# Redesigning a Minibinder Against RecX

The target was the regulatory protein RecX from Rhodospirillales, possibly one domain of it. RecX proteins are best known as regulators of the recombinase RecA. The partner was a 63-residue minibinder. Every structure shown here was modelled, and wherever I speak of better or worse binding, I am reporting a computer's forecast, not a laboratory measurement.

Target, RecX: MDKKTARKKPRKATQTSLENAALYYLERFATSAENLRDVLMRRVERSVRHHDTDPHEGAAFVDALIVRYLECGLLDDLAFARTQAASMNRRGKSIRAIRARLMQKRVSSADIDDAVEALAQETPSPDLAAAIAYAKKRRLGPWRTREKDEDGREKELAALARSGFSYSIARLIVETEDTADIEAELERS
Binder, starting design: RLYREVRRRARELGPDDPWEILRVIVQVMKENGIDFYGAQNFRVVKALFRYFSRRRRRRRRRR

Predicted structure:
Amino acid sequence: MDKKTARKKPRKATQTSLENAALYYLERFATSAENLRDVLMRRVERSVRHHDTDPHEGAAFVDALIVRYLECGLLDDLAFARTQAASMNRRGKSIRAIRARLMQKRVSSADIDDAVEALAQETPSPDLAAAIAYAKKRRLGPWRTREKDEDGREKELAALARSGFSYSIARLIVETEDTADIEAELERS
Amino acid sequence: RLYREVRRRARELGPDDPWEILRVIVQVMKENGIDFYGAQNFRVVKALFRYFSRRRRRRRRRR
Repeated sequence: MDKKTARKKPRKATQTSLENAALYYLERFATSAENLRDVLMRRVERSVRHHDTDPHEGAAFVDALIVRYLECGLLDDLAFARTQAASMNRRGKSIRAIRARLMQKRVSSADIDDAVEALAQETPSPDLAAAIAYAKKRRLGPWRTREKDEDGREKELAALARSGFSYSIARLIVETEDTADIEAELERS
Repeated sequence: RLYREVRRRARELGPDDPWEILRVIVQVMKENGIDFYGAQNFRVVKALFRYFSRRRRRRRRRR
């Protein structure tokens, strides 16, 4: 039994239905061209199983849509990567975490490299900025609200390491007593 | 503001290709620093595209 009602815009993968699916997906999710292609191809594969859809014709519809969306700029892997990198960095994510996420989203290594470079131009010490945002959120280092014991510094260093921050940055966060000194260091960067 | 700029550029281009209209919409959004990957902003892009495409599809069906 089909999971969907028998209405217009059938589950059959036509050029129109694939366009509608693409726009619906993009409204909900920012994505790379390759990832969107995979999403649309799953619709084609489903249509082949349940209809008289020619898989080569379906793939051609998908490829044409991807090309058109790239030509008009609706798909733009570099813009996607740059936007995601900046957003993740503001939320306290390290460069390493940003690279891993963009790879997961099927962004090319060249576009990832460009996005990370662009982030560094706008935020000269992106890992330090991220570590500060993370430490504030997690109450680490000078933002701690409880008196640390001798093991407290090691636990905070481990937390920062697990989040992908370098040892030198983790040490700076944990060993600085005054938040103003860390914030001044970021402003100088 | 955005709507008027889209209409102005679409009129200047002349041809009634819906993909040209989409390109103009995307260009105007980018020029204004608007990240259309947010759901609200993409909804605007989608609405404008469908509005101009619907009007143009009637003209394209002539033979």

## The site

The starting binder was modelled against two neighboring patches of RecX. One was helical and held the target's Leu23, Leu26 and Glu27. The other ran from helical Leu65, Arg68, Tyr69 and Cys72 into a loop with Gly73, Leu74 and Asp76. So the surface was largely greasy, with charges at Glu27, Arg68 and Asp76.

The binder's helix 2 and the loop after it faced the second patch, and its helix 3 faced mainly the first. Each variant was compared with the incumbent, the best design so far, and replaced it only if it ranked better.

## D17E + K30S + D35Q

Asp17, in a binder loop, formed a salt bridge with the target's Arg68. Lys30, in helix 2, bonded to the backbone of Gly73 and paired with Asp76. Asp35, in the next loop, only grazed Thr83.

The binder bearing D17E + K30S + D35Q was predicted to underperform the incumbent, which stayed. The model gave no reliable placement, so the new contacts could not be read. Serine cannot replace lysine's positive charge near Asp76, which may have contributed, but the three swaps were not separated.

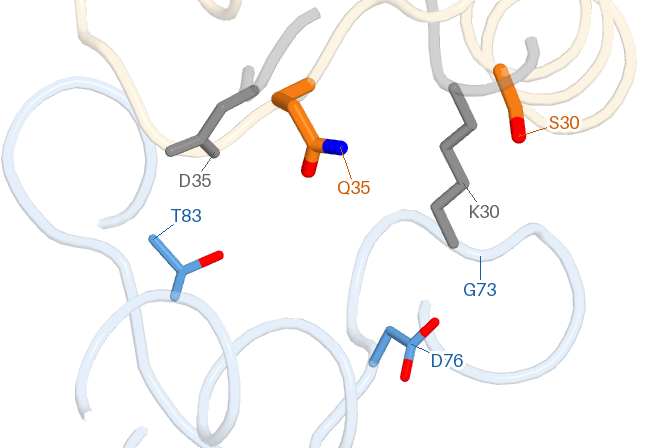
Close-up of K30S and D35Q, with old side chains gray, new ones orange, and the target's Gly73, Asp76 and Thr83 blue. Here and below, any dashes link polar atoms that lie close in one sampled model; the discussion ignores those that don't recur across predictions.

## Y37Q + F42V + V45F

Tyr37, in the loop, lay against the target's Ala30 and bonded to the backbone of Leu74 and Asp76. Phe42, in helix 3, covered Leu23, Leu26, Glu27 and Leu74. Val45, one turn on, had only a light contact with Leu74.

A note on Y37Q + F42V + V45F: the trio was predicted to improve affinity for the target, and it became the incumbent. Gln37 now met Ala79, Phe80 and Thr83, Val42 kept Leu26 and Glu27, and Phe45 covered Leu23 and Leu74. The larger greasy ring at 45 probably suited those leucines, though the gain belonged to the trio.

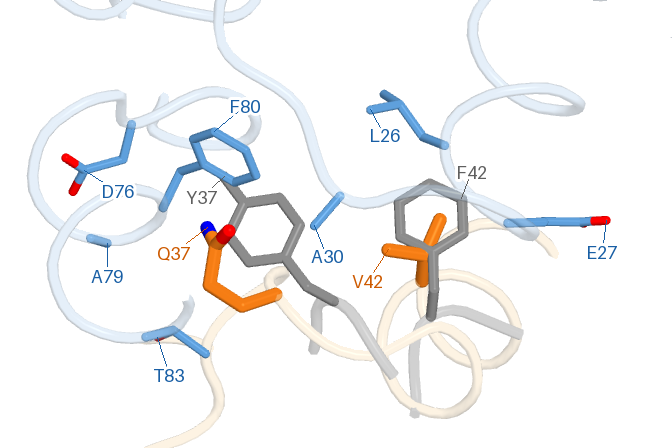
Close-up of Y37Q and F42V, with the target's Leu26, Glu27, Ala30, Asp76, Ala79, Phe80 and Thr83.

## L22F + A39E + F49L

Leu22, in helix 2, sat against the target's Cys72. Ala39, in helix 3, was just within reach of Glu27, and Phe49, further along that helix, covered Glu19 and Leu23.

The binder bearing L22F + A39E + F49L was predicted to stick to the target far worse than the incumbent, which stayed. No trustworthy pose came back. Glu39 would have brought a negative charge toward Glu27, a plausible part of the trouble, but the bundle hides each swap's share.

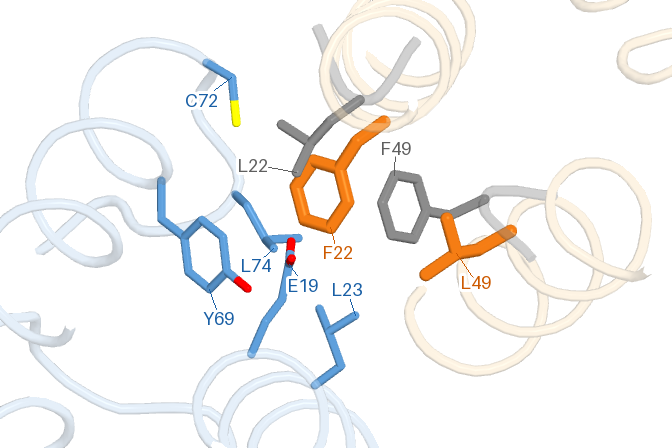
Close-up of L22F and F49L, with the target's Glu19, Leu23, Tyr69, Cys72 and Leu74.

## R23I

Arg23, in helix 2, made slight contact with the target's Glu71 and Cys72.

With R23I introduced, the predicted affinity of the binder for the target fell, and the incumbent stayed. Ile23 kept a faint touch on Cys72 and lost Glu71. The likely reason is the lost positive charge, which had been near an acidic residue.

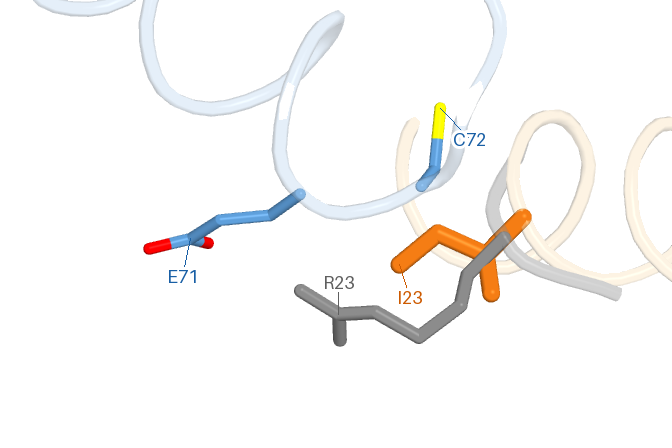
Close-up of R23I, with the target's Glu71 and Cys72.

## F36L

Phe36, in the loop between helices 2 and 3, rested on the target's Leu74.

The outcome of F36L for engagement of the target was a predicted loss, so the incumbent stayed. Leu36 still rested on Leu74. The contacts alone do not explain the drop.

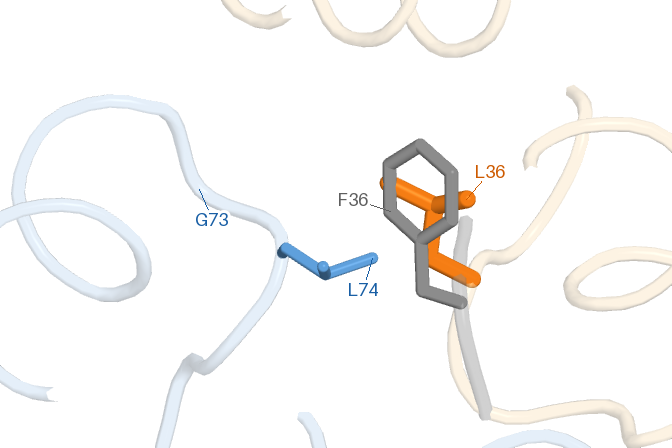
Close-up of F36L, with the target's Gly73 and Leu74.

## V26P

Val26, inside helix 2, nestled against the target's Cys72 and Gly73.

If we introduce V26P, what we will see, according to the model, is much looser binding. The incumbent stayed. The variant had no dependable pose. Proline tends to break a helix, and that probably disturbed the binder itself.

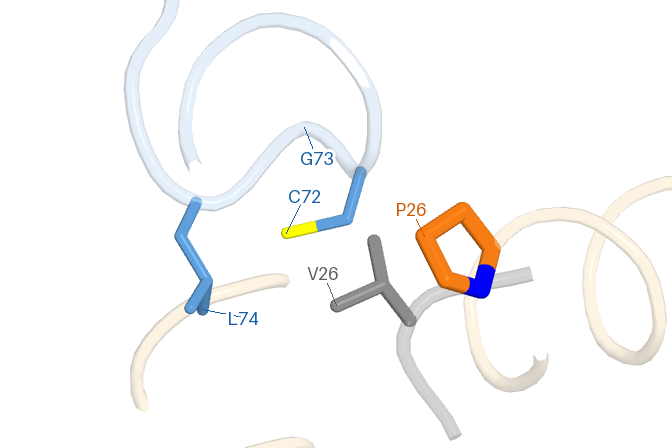
Close-up of V26P, with the target's Cys72, Gly73 and Leu74.

## R50Y

Arg50, in helix 3, had no steady contact with the target.

The binder bearing R50Y was predicted to outperform the incumbent and took its place. Tyr50 formed a hydrogen bond to the target's Asn20. This was a single swap, so the gain can be assigned to it, and the new polar contact is the likely reason.

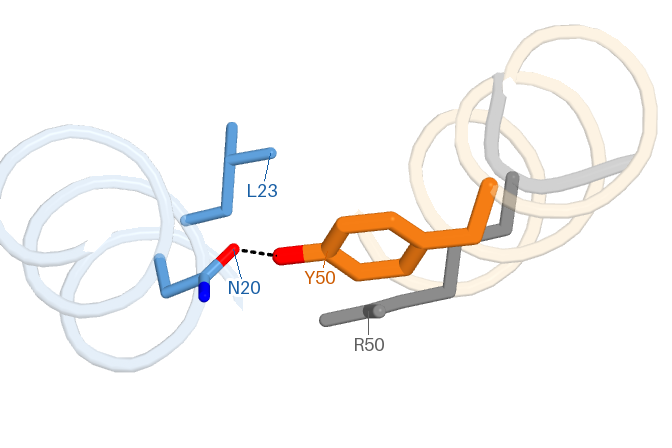
Close-up of R50Y, with the target's Asn20 and Leu23.

## L22H + F36Y + F49W

Leu22 now covered the target's Tyr69 and Cys72. Phe36 remained on Leu74, and Phe49 on Glu19 and Leu23.

A note on L22H + F36Y + F49W: the combination was predicted to weaken affinity for the target severely, and the incumbent stayed. The model could not settle on a pose. Histidine is more polar than leucine, which may have suited the greasy contact at 22 poorly, but no swap was tested apart from the others.

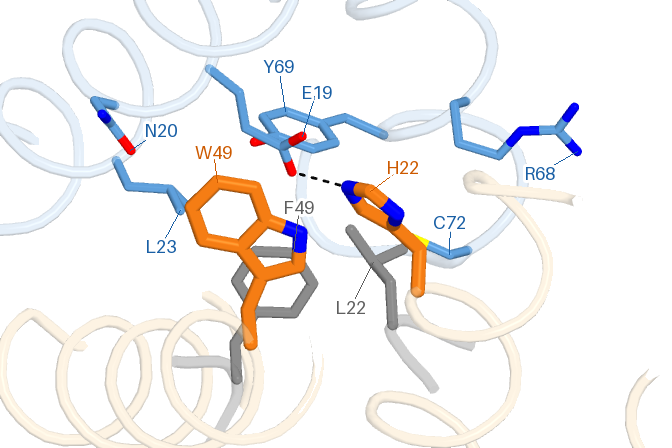
Close-up of L22H and F49W, with the target's Glu19, Asn20, Leu23, Arg68, Tyr69 and Cys72.

## F36L, with Tyr50 in place

The same swap was then made in the newer incumbent, where Phe36 still lay on the target's Leu74.

The binder bearing F36L was predicted to stick to the target far worse than the incumbent, which stayed. Leu36 kept Leu74, while the binder's Arg43, in helix 3, lost its contact with Glu27. That loss may be part of the story, but it hardly accounts for so large a drop.

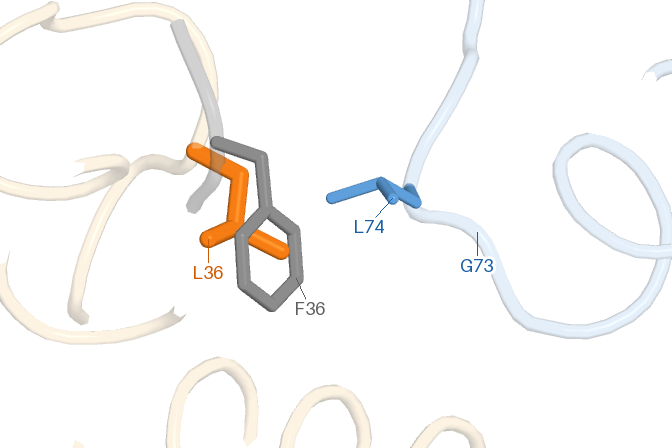
Close-up of F36L in the newer incumbent, with the target's Gly73 and Leu74.

## R43L + K46A + Y50F

All three positions lie in helix 3. Arg43 rested on the target's Glu27, Lys46 touched Leu23 and formed a salt bridge with Glu27, and Tyr50 held its hydrogen bond to Asn20.

With R43L + K46A + Y50F introduced, the predicted affinity of the binder for the target fell a long way. The incumbent stayed, and the variant's pose was too uncertain to read. Removing both positive charges near Glu27 at once is a plausible cause, though Tyr50 also lost its hydroxyl.

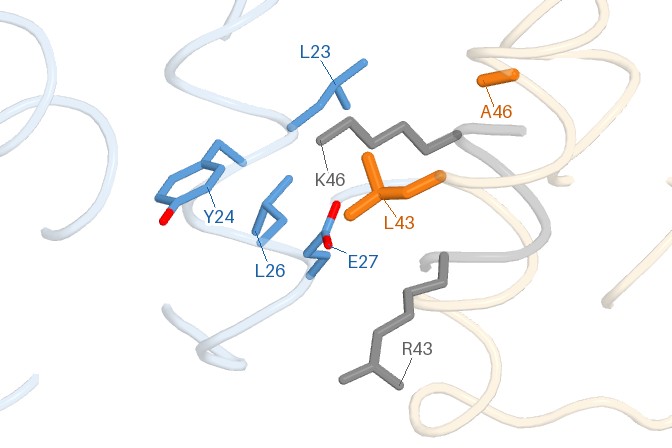
Close-up of K46A and R43L, the variant laid onto the earlier design's pose, with the target's Leu23, Tyr24, Leu26 and Glu27.

## D35N + G38R + A39V

Asp35 and Gly38, both in the loop, had no steady contact with the target. Ala39, at the start of helix 3, brushed Glu27.

The outcome of D35N + G38R + A39V for engagement of the target was a predicted improvement, and the variant became the incumbent. Val39 now covered Glu27, Arg28 and Phe29. Asn35 lightly touched Thr83, and Arg38 touched nothing steadily. Valine's larger greasy side chain probably helped, but the swaps came together.

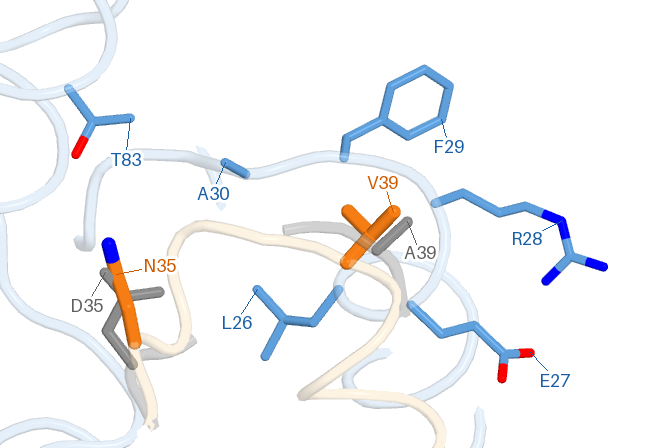
Close-up of A39V and D35N, with the target's Leu26, Glu27, Arg28, Phe29, Ala30 and Thr83.

## F36L + K46V + F49Y

Phe36 was on the target's Leu74. Lys46 touched Leu23 and paired with Glu27, and Phe49 covered Glu19 and Leu23.

If we introduce F36L + K46V + F49Y, what we will see is tighter binding, by the model's reckoning. This variant became the incumbent. Leu36 lost its steady contact, Val46 kept Leu23 and Glu27 without the salt bridge, and Tyr49 added a hydrogen bond to Glu19. Elsewhere, Asn35 bonded to Thr83, while Arg38 came near Arg90, a like charge. Tyrosine's hydroxyl offered polar contact that phenylalanine could not, a likely help within the bundle.

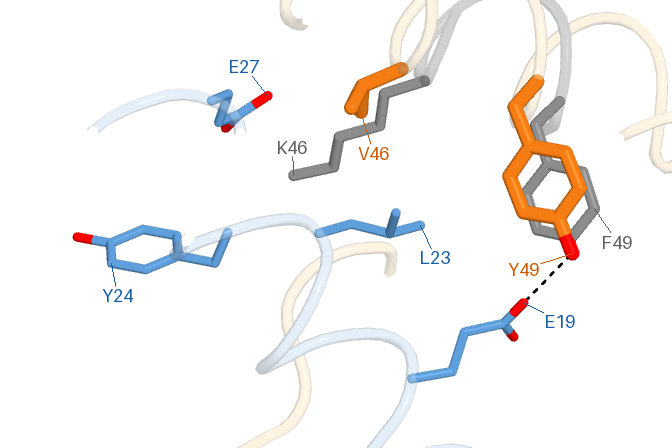
Close-up of K46V and F49Y, with the target's Glu19, Leu23, Tyr24 and Glu27.

## R23K + N32Q + V42G

Arg23 barely reached the target's Glu71 and Cys72. Asn32, also in helix 2, touched nothing steadily, and Val42, in helix 3, covered Leu26.

The binder bearing R23K + N32Q + V42G was predicted to outperform the incumbent and replaced it. Lys23 sat firmly on Cys72, Gln32 stayed clear of the target, and Gly42 kept only a trace of Leu26 and Glu27. Leu22 and Val26 both reached Leu74, and Gln37 bonded to that residue's backbone. Lysine kept the positive charge that isoleucine had lacked at 23, which may have helped, but the trio shares the credit.

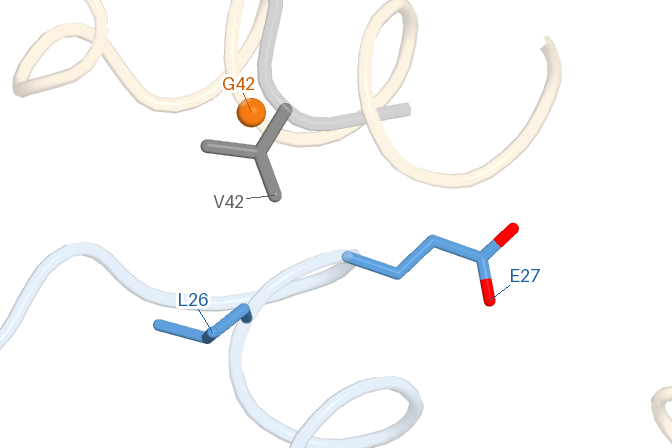
Close-up of V42G, with the target's Leu26 and Glu27.

## R1G + R7D + D17T

Arg1, in the leading loop, Arg7, in helix 1, and Asp17 all lacked steady target contact in this incumbent.

A note on R1G + R7D + D17T: the set was predicted to leave affinity for the target about as it was, so the incumbent stayed. The new residues touched nothing steadily either, which fits the result. Yet tail residues Arg55 and Arg57 lost salt bridges with Glu19 and Glu27, with no clear effect on the ranking.

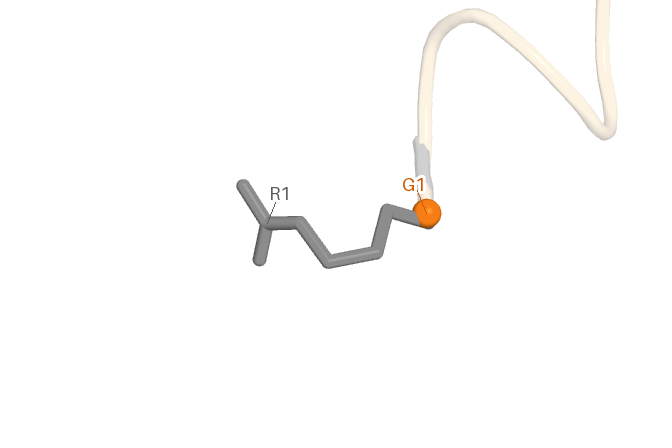
Close-up of R1G, where no target residue is close enough to be drawn.

## V26Y

Val26 now touched the target's Cys72, Gly73 and Leu74.

The binder bearing V26Y was predicted to stick to the target far worse than the incumbent, which stayed. Tyr26 kept Cys72 and Gly73 but lost Leu74, as did neighboring Leu22. Tyrosine was probably too bulky for this spot.

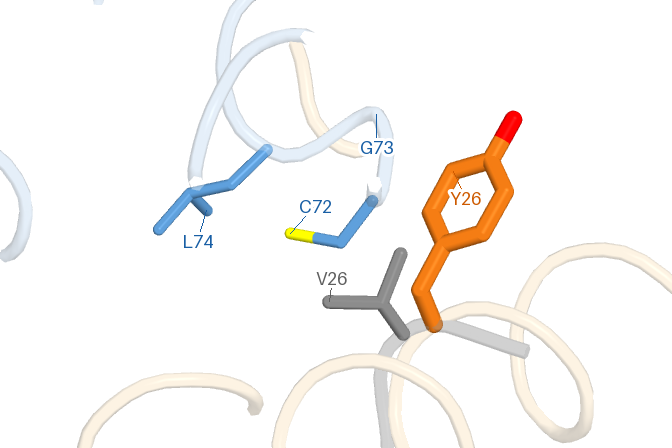
Close-up of V26Y, with the target's Cys72, Gly73 and Leu74.

## R1G + R7D + R61A

Arg1, Arg7 and Arg61, the last in the binder's tail, had no steady target contact.

With R1G + R7D + R61A introduced, the predicted affinity of the binder for the target held roughly steady, and the incumbent stayed. The replacements were equally idle, and the Arg55 and Arg57 salt bridges were again missing. Distance from the target plausibly explains the small effect.

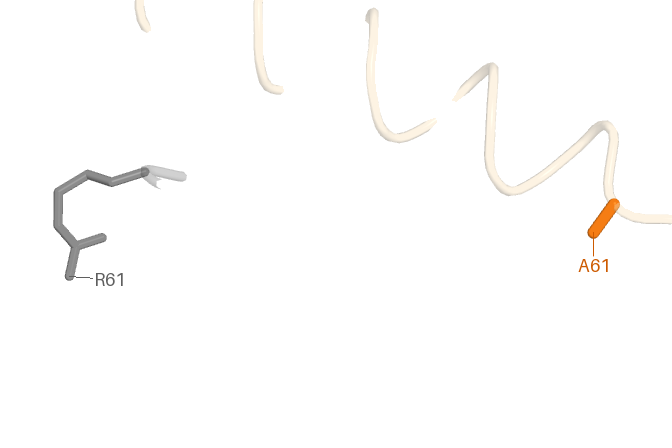
Close-up of R61A, the old binder laid onto the new pose, where no target residue is close enough to be drawn.

## The best design

The overall best was the variant that brought in R23K + N32Q + V42G on top of the earlier accepted swaps. It was predicted to be far better than the starting design, with a confident modelled interface.

Final binder: RLYREVRRRARELGPDDPWEILKVIVQVMKEQGINLQRVQNGRVFVALYYYFSRRRRRRRRRR

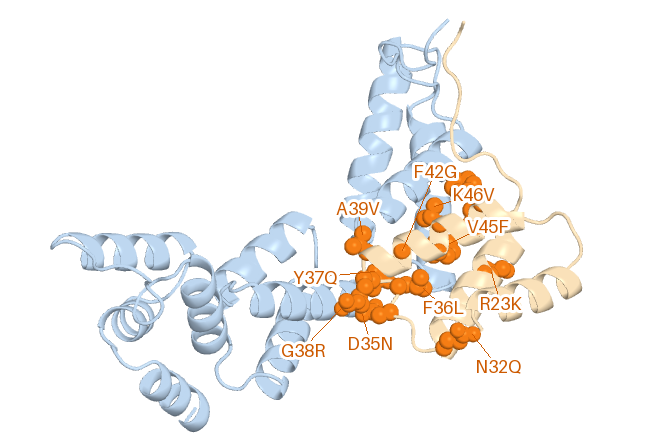
The whole final complex, with the target pale blue, the binder pale orange, and side chains that differ from the start shown as orange spheres.

## What this target wants from a binder

The predictions favor a compact, greasy helix 2 against the target's Tyr69, Cys72, Gly73 and Leu74. Val26 is the clearest case: proline and tyrosine each failed badly there on their own. Leu22 also looks worth keeping, though its replacements were tested only in bundles. At 23, a positive residue looks safer than isoleucine.

Along helix 3, the model favors tyrosine at 50, facing Asn20, the best-isolated gain. Tyrosine at 49, near Glu19 and Leu23, and greasy residues at 39, 45 and 46 came with gains, but always in company. Arg43 is worth keeping near Glu27, since valine at 46 was accepted only with that arginine present.

In the loop, Gln37 and Asn35 supply polar contacts around Leu74 and Thr83. Position 36 needs caution: leucine lost twice alone, then was accepted alongside two other swaps. Arg38 sits near the target's Arg90, so a neutral or acidic residue there is a reasonable but untested idea.

What to avoid, then, is a helix breaker or excess bulk at 26, and stripping the positive charges facing Glu27 all at once. Changes at 1, 7 and 61 seem to matter little by prediction.